Scientist: A phenylalanine sits in a target loop, with two neighbouring tryptophans nearby in the site. The protein is a lactococcin 972 family bacteriocin from Alloscardovia omnicolens.

Target: MLISLIPISSASAAEAWPNEGGHWIYGAIFPQAYSNYYHANRCHGSTVAASNKRLRTVDIAPGKWAEAHIWWYEGTAQYYYRVC

Starting antibody Fv, numbered sequentially along each chain: VH: EVQLVESGGGLVQPDGSLRLSCAVSGYTIRSPANINWIRQAPGKGLEWVASVFLPSNINYNPSVKGRITISRDDSKNTFYLQMNSLRAEDTAVYYCARGPFLEIPDSKEVWGQGTLVTVSS VL: DIQLTQSPSSLSASVGDRVTITCRASQSVRYDGVDFLNWYQQKPGKAPKLLIYAASRLQSGVPSRFSGSGSGTDFTLTISSLQPEDFATYYCQQLSEDYSTFGQGTKVEIK

Structure prediction before any mutation:
Amino acid sequence: MLISLIPISSASAAEAWPNEGGHWIYGAIFPQAYSNYYHANRCHGSTVAASNKRLRTVDIAPGKWAEAHIWWYEGTAQYYYRVC
Amino acid sequence: EVQLVESGGGLVQPDGSLRLSCAVSGYTIRSPANINWIRQAPGKGLEWVASVFLPSNINYNPSVKGRITISRDDSKNTFYLQMNSLRAEDTAVYYCARGPFLEIPDSKEVWGQGTLVTVSS
Amino acid sequence: DIQLTQSPSSLSASVGDRVTITCRASQSVRYDGVDFLNWYQQKPGKAPKLLIYAASRLQSGVPSRFSGSGSGTDFTLTISSLQPEDFATYYCQQLSEDYSTFGQGTKVEIK
Repeated sequence: MLISLIPISSASAAEAWPNEGGHWIYGAIFPQAYSNYYHANRCHGSTVAASNKRLRTVDIAPGKWAEAHIWWYEGTAQYYYRVC
Repeated sequence: EVQLVESGGGLVQPDGSLRLSCAVSGYTIRSPANINWIRQAPGKGLEWVASVFLPSNINYNPSVKGRITISRDDSKNTFYLQMNSLRAEDTAVYYCARGPFLEIPDSKEVWGQGTLVTVSS
Repeated sequence: DIQLTQSPSSLSASVGDRVTITCRASQSVRYDGVDFLNWYQQKPGKAPKLLIYAASRLQSGVPSRFSGSGSGTDFTLTISSLQPEDFATYYCQQLSEDYSTFGQGTKVEIK
């Protein structure tokens, strides 16, 4: 399981193409924070966490979005992606 | 500065169809956008119509479910509200709105100016 | 299906008055320690403006004379000293993960 080692806690809407491949979209717009990760070729997942809430997706098959969100969270959110 | 502009309203016959647009500027909708559609019948209060919070988290007011569909075109930076089988009670000004960015100080909620839909018999 | 009932439906007040508007939900709007209740102001011919979110949190740029209180099913919007620009209709809104409803509105008129 690969997890981003650099949590990004400040985002209005952000987008990245990780070195492991795929397309990672994350951010926080009232009332939620989200971490979504697509990979065409590899099993993958995503996680979003704050001080009072956390959601980690199950492993997602290639060619589908892994989507994680938390509603009405406290503090600053951290965002993660992984490949299997 | 973020702006939302609704368009596509007008006069339509009962059981007709209409597509509303919510054009976004000052911000690129490359991520899941938190767009809410809210309507207001003339002289009446606010009514929630539909929301999209994630690509797969789209919710509709039961009174319009099955007749209304949200979609988006990221190349045009625009959200759409497809309205079918329109009824007289769907006559309203339709607004799109986006909540503030939670982790940016002084970010504010943004509303469009509204677009009027009139369903005439 | 959560119904929101505002009281009063309308009121008249003078500049400088303290104004309170209540919102009662048919079911609790409190989830995970947060009250999912917002307050909006709408002036004639304009789009609504968010004042208060999560029952008591003041939106950026909103004057401090506005405040929200309450929990669960009973909520209050307070204007501590009414100003001429506060002539408007006020709405409460509940927002859950899968639907939202608005109160019927409270019209505030300046005497």

Colleague: That is target F30, with W71 and W72. Every structure and binding effect here is computed, and none is measured.

Scientist: VH E103 in CDR-H3 hydrogen-bonds to target Y73 and the A77 backbone, and rests on T76. What does E103D do?

Colleague: Predicted binding is about the same, so the parent stays. The pose is too uncertain to show what the shorter acid reaches.

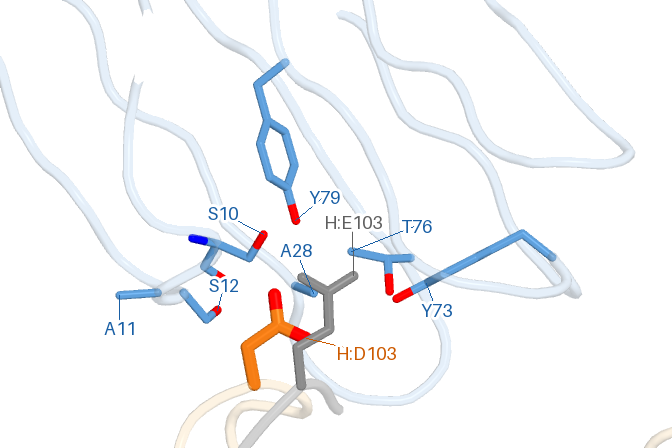
VH E103D near target Y73 and T76, with the old side chain gray, the new one orange and target residues blue. Dashes in these pictures mark polar contacts in a single prediction; the text goes by what most predictions agree on, which may be fewer bonds.

Scientist: And VH S56A with VL L95H? The serine hydrogen-bonds to target E67, and the leucine contacts W72.

Colleague: Predicted binding weakens, with no reliable pose. Removing a hydroxyl or making a hydrophobic contact polar could each be responsible.

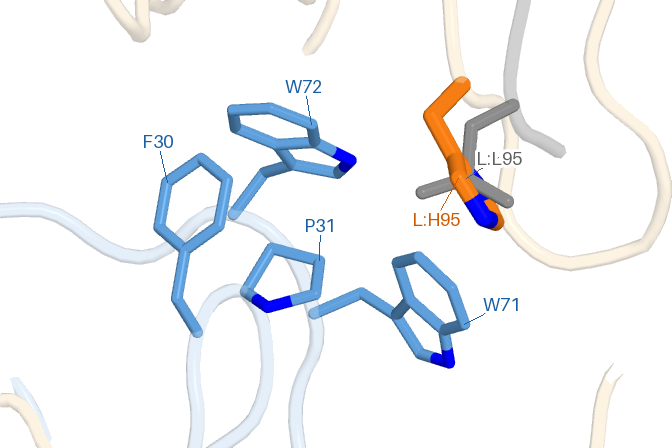
VL L95H beside target F30, W71 and W72.

Scientist: VH G99 only grazes target I29 and F30. How does G99L fare?

Colleague: It is predicted to bind more weakly. The pose is uncertain, but leucine may crowd the base of CDR-H3.

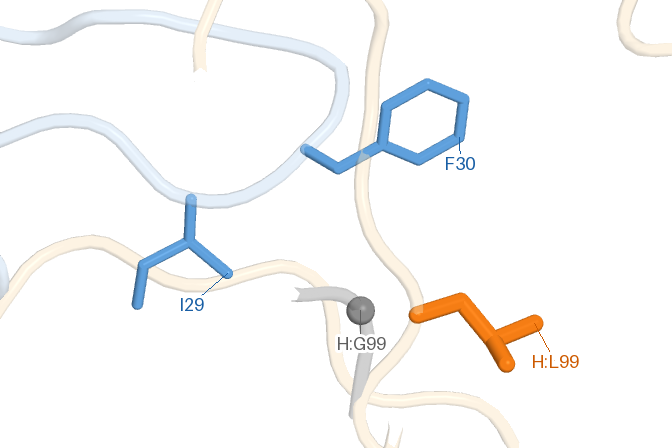
VH G99L laid onto the parent's pose, near target I29 and F30.

Scientist: VH L54 in CDR-H2 lies against target H69. What about L54G?

Colleague: Predicted binding is stronger, and this becomes the parent. Glycine just brushes E67, but VH S56 gains a backbone hydrogen bond to E67 and VH N34 now packs against Q32. Less bulk may let the loop settle onto the target's strands.

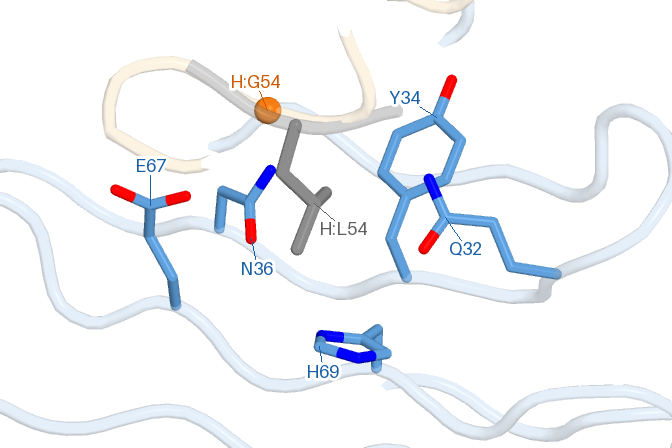
VH L54G near target E67 and H69.

Scientist: Take VH S31G/E103R. S31 bonds to the target's A14 backbone and touches I25; E103 has its two hydrogen bonds and contacts A28, Y73 and T76.

Colleague: The prediction is weaker binding. Glycine scarcely reaches I25, and arginine keeps only T76. Both lose hydrogen bonds, so either may contribute.

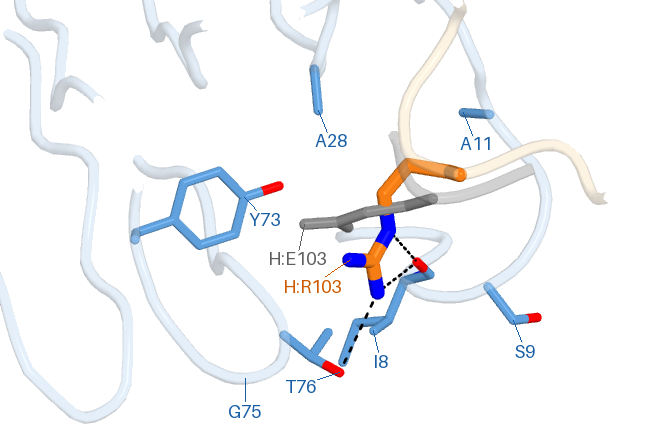
VH E103R near target A28, Y73 and T76.

Scientist: What about VH E103V at that same site, with VL E97D? E97 hydrogen-bonds to target H69 and leans on W71.

Colleague: Predicted binding is far weaker, and no dependable pose emerges. Valine's side chain cannot hydrogen-bond and aspartate has less reach, but their effects cannot be separated.

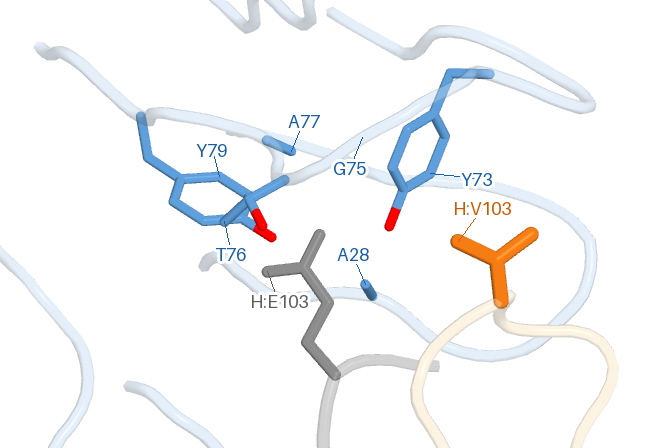
VH E103V laid onto the parent's pose, near target Y73 and A77.

Scientist: VH F101 touches target I29. VH L102 pairs backbones with A28 and nestles among A28, I29, F30 and Y73. And F101Q/L102F?

Colleague: Together they weaken predicted binding. Glutamine bonds to S12, and phenylalanine keeps the backbone pairing and adds W72. Neither touches I29, and losing that hydrophobic contact may be the cost.

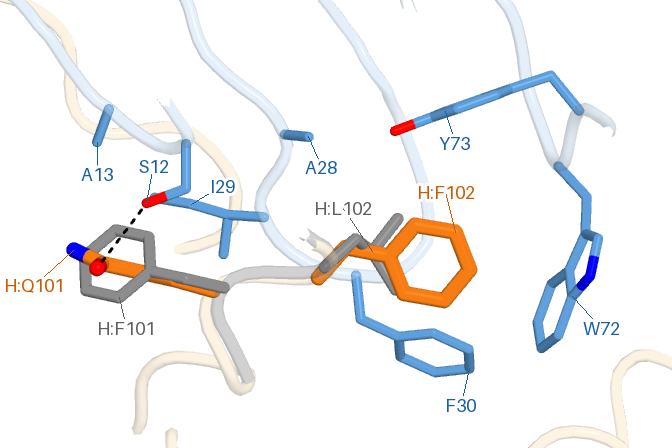
VH F101Q/L102F near target S12, I29, F30 and W72.

Scientist: How about VH S31L/P100G? S31 meets target A14 and I25, while P100 lies against F30 and pairs with its backbone.

Colleague: Modelled binding is much weaker, without a trustworthy pose. Leucine lacks the hydroxyl, and glycine may loosen the loop and uncover F30; either could matter.

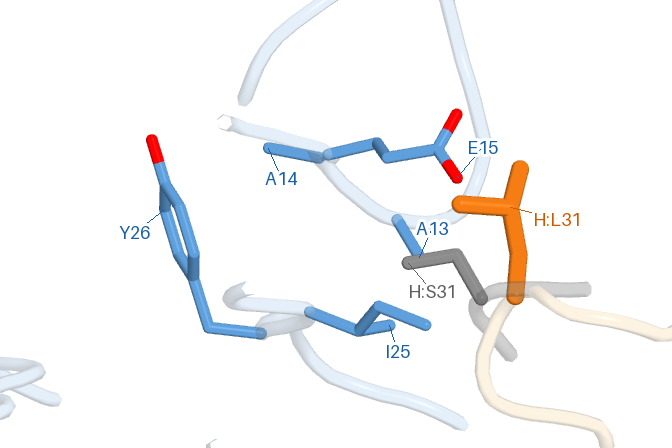
VH S31L near target A14 and I25.

Scientist: VH P55 sits against target N36, W65 and E67, and VL framework Y53 against F30. What follows from VH P55A with VL Y53W?

Colleague: Weaker predicted binding. The pose shifts: alanine makes only a backbone bond to E67, tryptophan touches F30 and W72, and VH N34 loses its bonds to I29 and Q32. New contacts elsewhere apparently do not compensate.

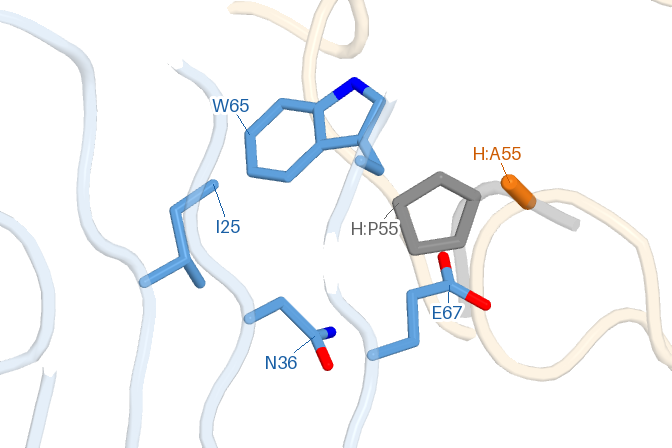
VH P55A near target N36, W65 and E67.

Scientist: And VH E103M alone, replacing the glutamate that bonds to target Y73 and A77?

Colleague: Predicted binding is far weaker. The pose is unresolved, but methionine has similar length and no carboxylate. Since aspartate was tolerated earlier, the acid group seems to matter.

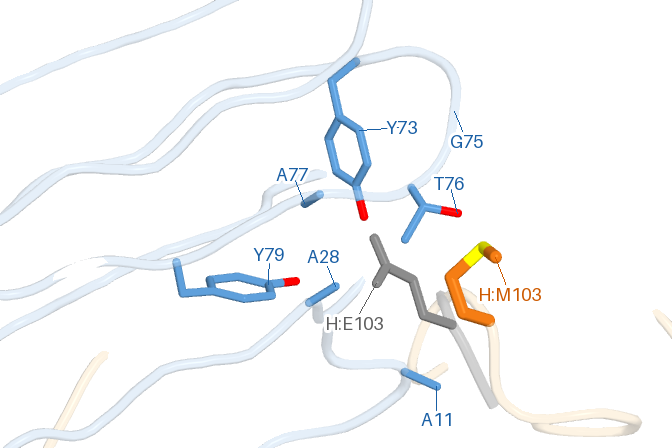
VH E103M near target Y73, A77 and Y79.

Scientist: What does VH P55Y do, where proline meets target N36, W65 and E67?

Colleague: It weakens predicted binding and leaves the pose in doubt. Tyrosine may fit poorly, or the loop may need proline's rigidity.

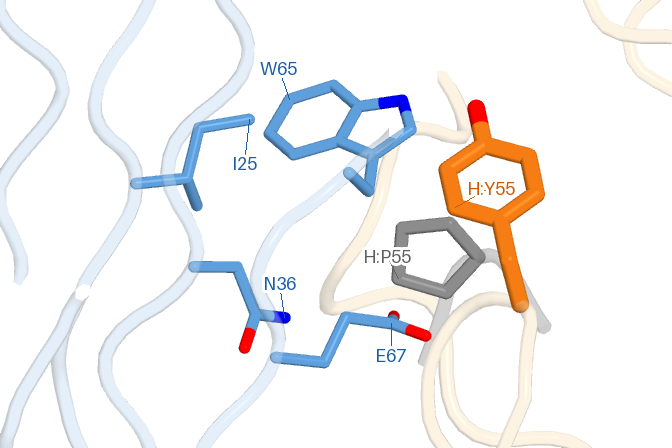
VH P55Y near target N36, W65 and E67.

Scientist: VH R30 in CDR-H1 forms a salt bridge with target E15, and VH F101 contacts I29. What about R30S/F101Y?

Colleague: Binding is predicted to be stronger, and both substitutions carry forward. Serine hydrogen-bonds to E15, while tyrosine keeps I29 and adds S12. The salt bridge looks dispensable, though neither substitution can take sole credit.

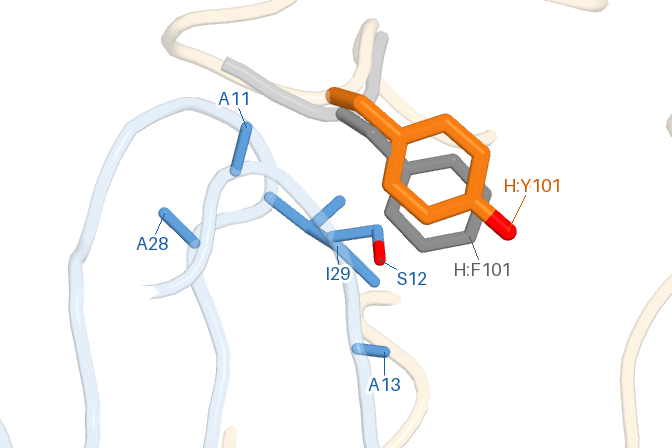
VH F101Y near target S12 and I29.

Scientist: Consider VH P100Y with VL Y53F. Both old residues touch target F30, and Y53 now also meets W72.

Colleague: This design has weaker predicted binding. VH Y100 preserves the packing and backbone bond with F30, but VL F53 makes no consistent contact. That suggests the missing hydroxyl matters, without isolating it.

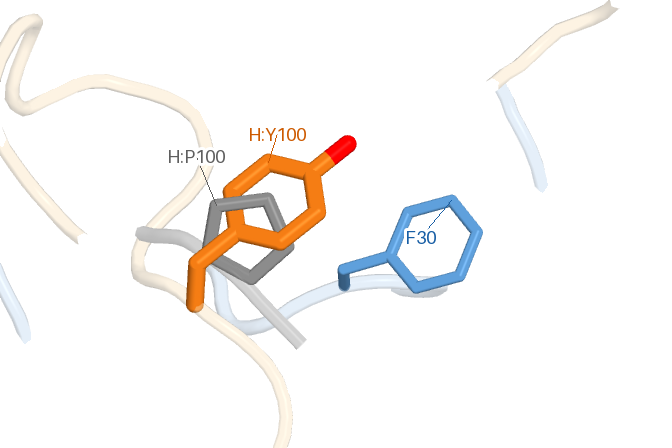
VH P100Y beside target F30.

Scientist: And VH P55H, again replacing the proline against target N36, W65 and E67?

Colleague: Much weaker binding is predicted. Histidine keeps W65 and hydrogen-bonds to E67, but N36 contact goes, as does VH F53's backbone bond to Q32. The new bonds probably cannot replace proline's shaping of the loop.

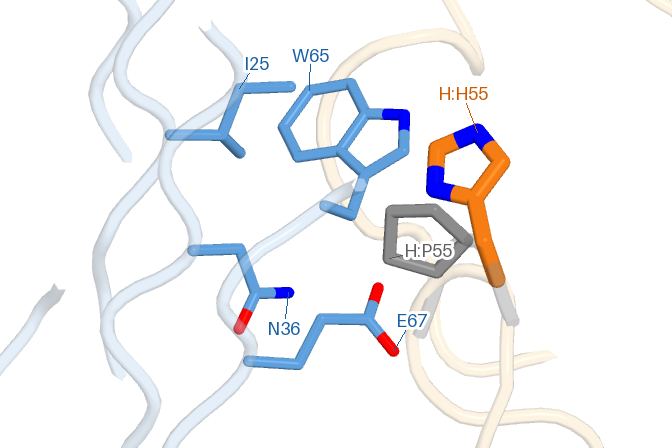
VH P55H near target N36, W65 and E67.

Scientist: VH F53 makes that backbone bond to target Q32 and touches W71. How does F53L do?

Colleague: Predicted binding hardly changes, and the parent stays. Leucine keeps the bond and loses W71, so the ring seems to add little here.

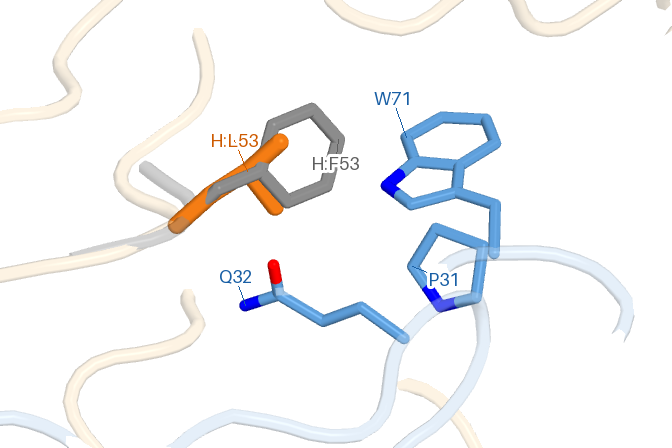
VH F53L near target Q32 and W71.

Scientist: What about VH P100M, where proline packs and pairs backbones with target F30?

Colleague: It strengthens predicted binding and becomes the parent. Methionine keeps both interactions. VH N57 gains a bond to Q32, VH Y101 reaches A13 and VH L102 reaches W72, although VH N34 loses its hydrogen bonds. A flexible hydrophobic side chain may let the loop reseat while still covering F30.

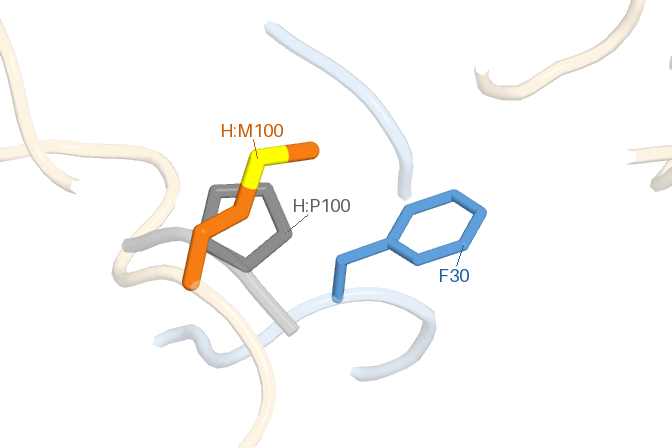
VH P100M beside target F30.

Scientist: In this parent, VH F53 rests on target P31 and Q32. What does F53L do now?

Colleague: This time predicted binding is weaker. Leucine makes a backbone bond to Q32 but loses the packing, and the bonds from VH N57 to Q32 and VH E103 to Y79 disappear. The ring's value seems to depend on its surroundings.

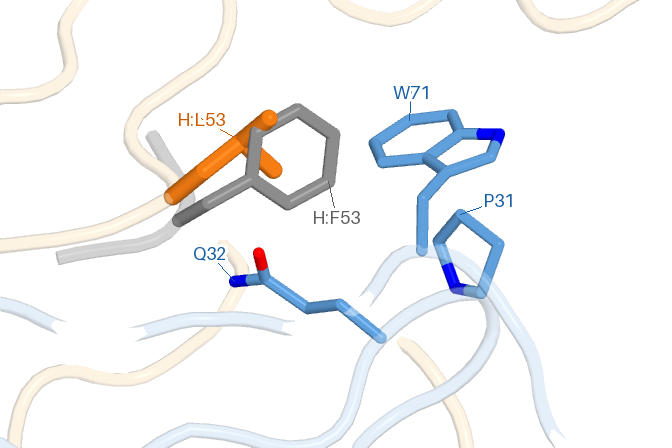
VH F53L near target P31 and Q32.

Scientist: VH L102 pairs backbones with target A28 and touches A28, I29, F30, W72 and Y73. And L102I?

Colleague: Predicted binding is far weaker. Isoleucine keeps all those contacts, so they do not explain the size of the drop. Branching nearer the backbone may strain the loop, and VH E103 does lose its bond to Y79.

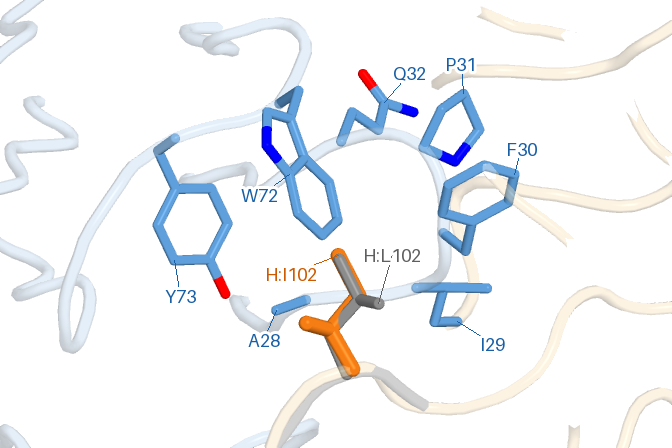
VH L102I among target A28, I29, F30, W72 and Y73.

Scientist: Which design is best overall?

Colleague: The one with VH R30S/L54G/P100M/F101Y and an unchanged VL. Its interface is modelled confidently, and predicted binding is far stronger than at the start.

Its sequences: VH: EVQLVESGGGLVQPDGSLRLSCAVSGYTISSPANINWIRQAPGKGLEWVASVFGPSNINYNPSVKGRITISRDDSKNTFYLQMNSLRAEDTAVYYCARGMYLEIPDSKEVWGQGTLVTVSS VL: DIQLTQSPSSLSASVGDRVTITCRASQSVRYDGVDFLNWYQQKPGKAPKLLIYAASRLQSGVPSRFSGSGSGTDFTLTISSLQPEDFATYYCQQLSEDYSTFGQGTKVEIK

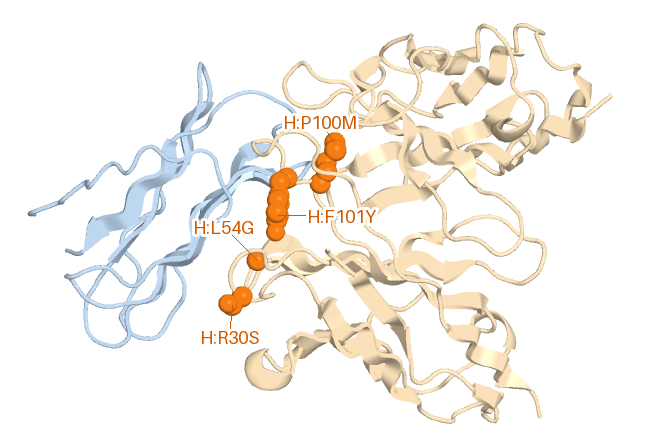
The final complex, target pale blue and binder pale orange, with side chains that differ from the start as orange spheres.

Scientist: So what does this target want?

Colleague: The predictions favor a CDR-H3 that pairs backbones with target A28 and F30 and covers the hydrophobic patch there. In VH, that means glycine at 99, methionine at 100, an aromatic at 101 against I29, leucine at 102, and an acid at 103 near A77 and Y79.

In CDR-H2 they favor F53 against target P31 and Q32, glycine at 54, and P55 against N36, W65 and E67, with S56 bonding to E67. VL F36, Y53 and L95 help enclose target F30, while VL D32 and R57 form salt bridges with K53 and E74, though those pairs are untested.

In VH, the predictions argue against bulk at 54 or 99, replacing P55, isoleucine at 102, and losing the acid at 103.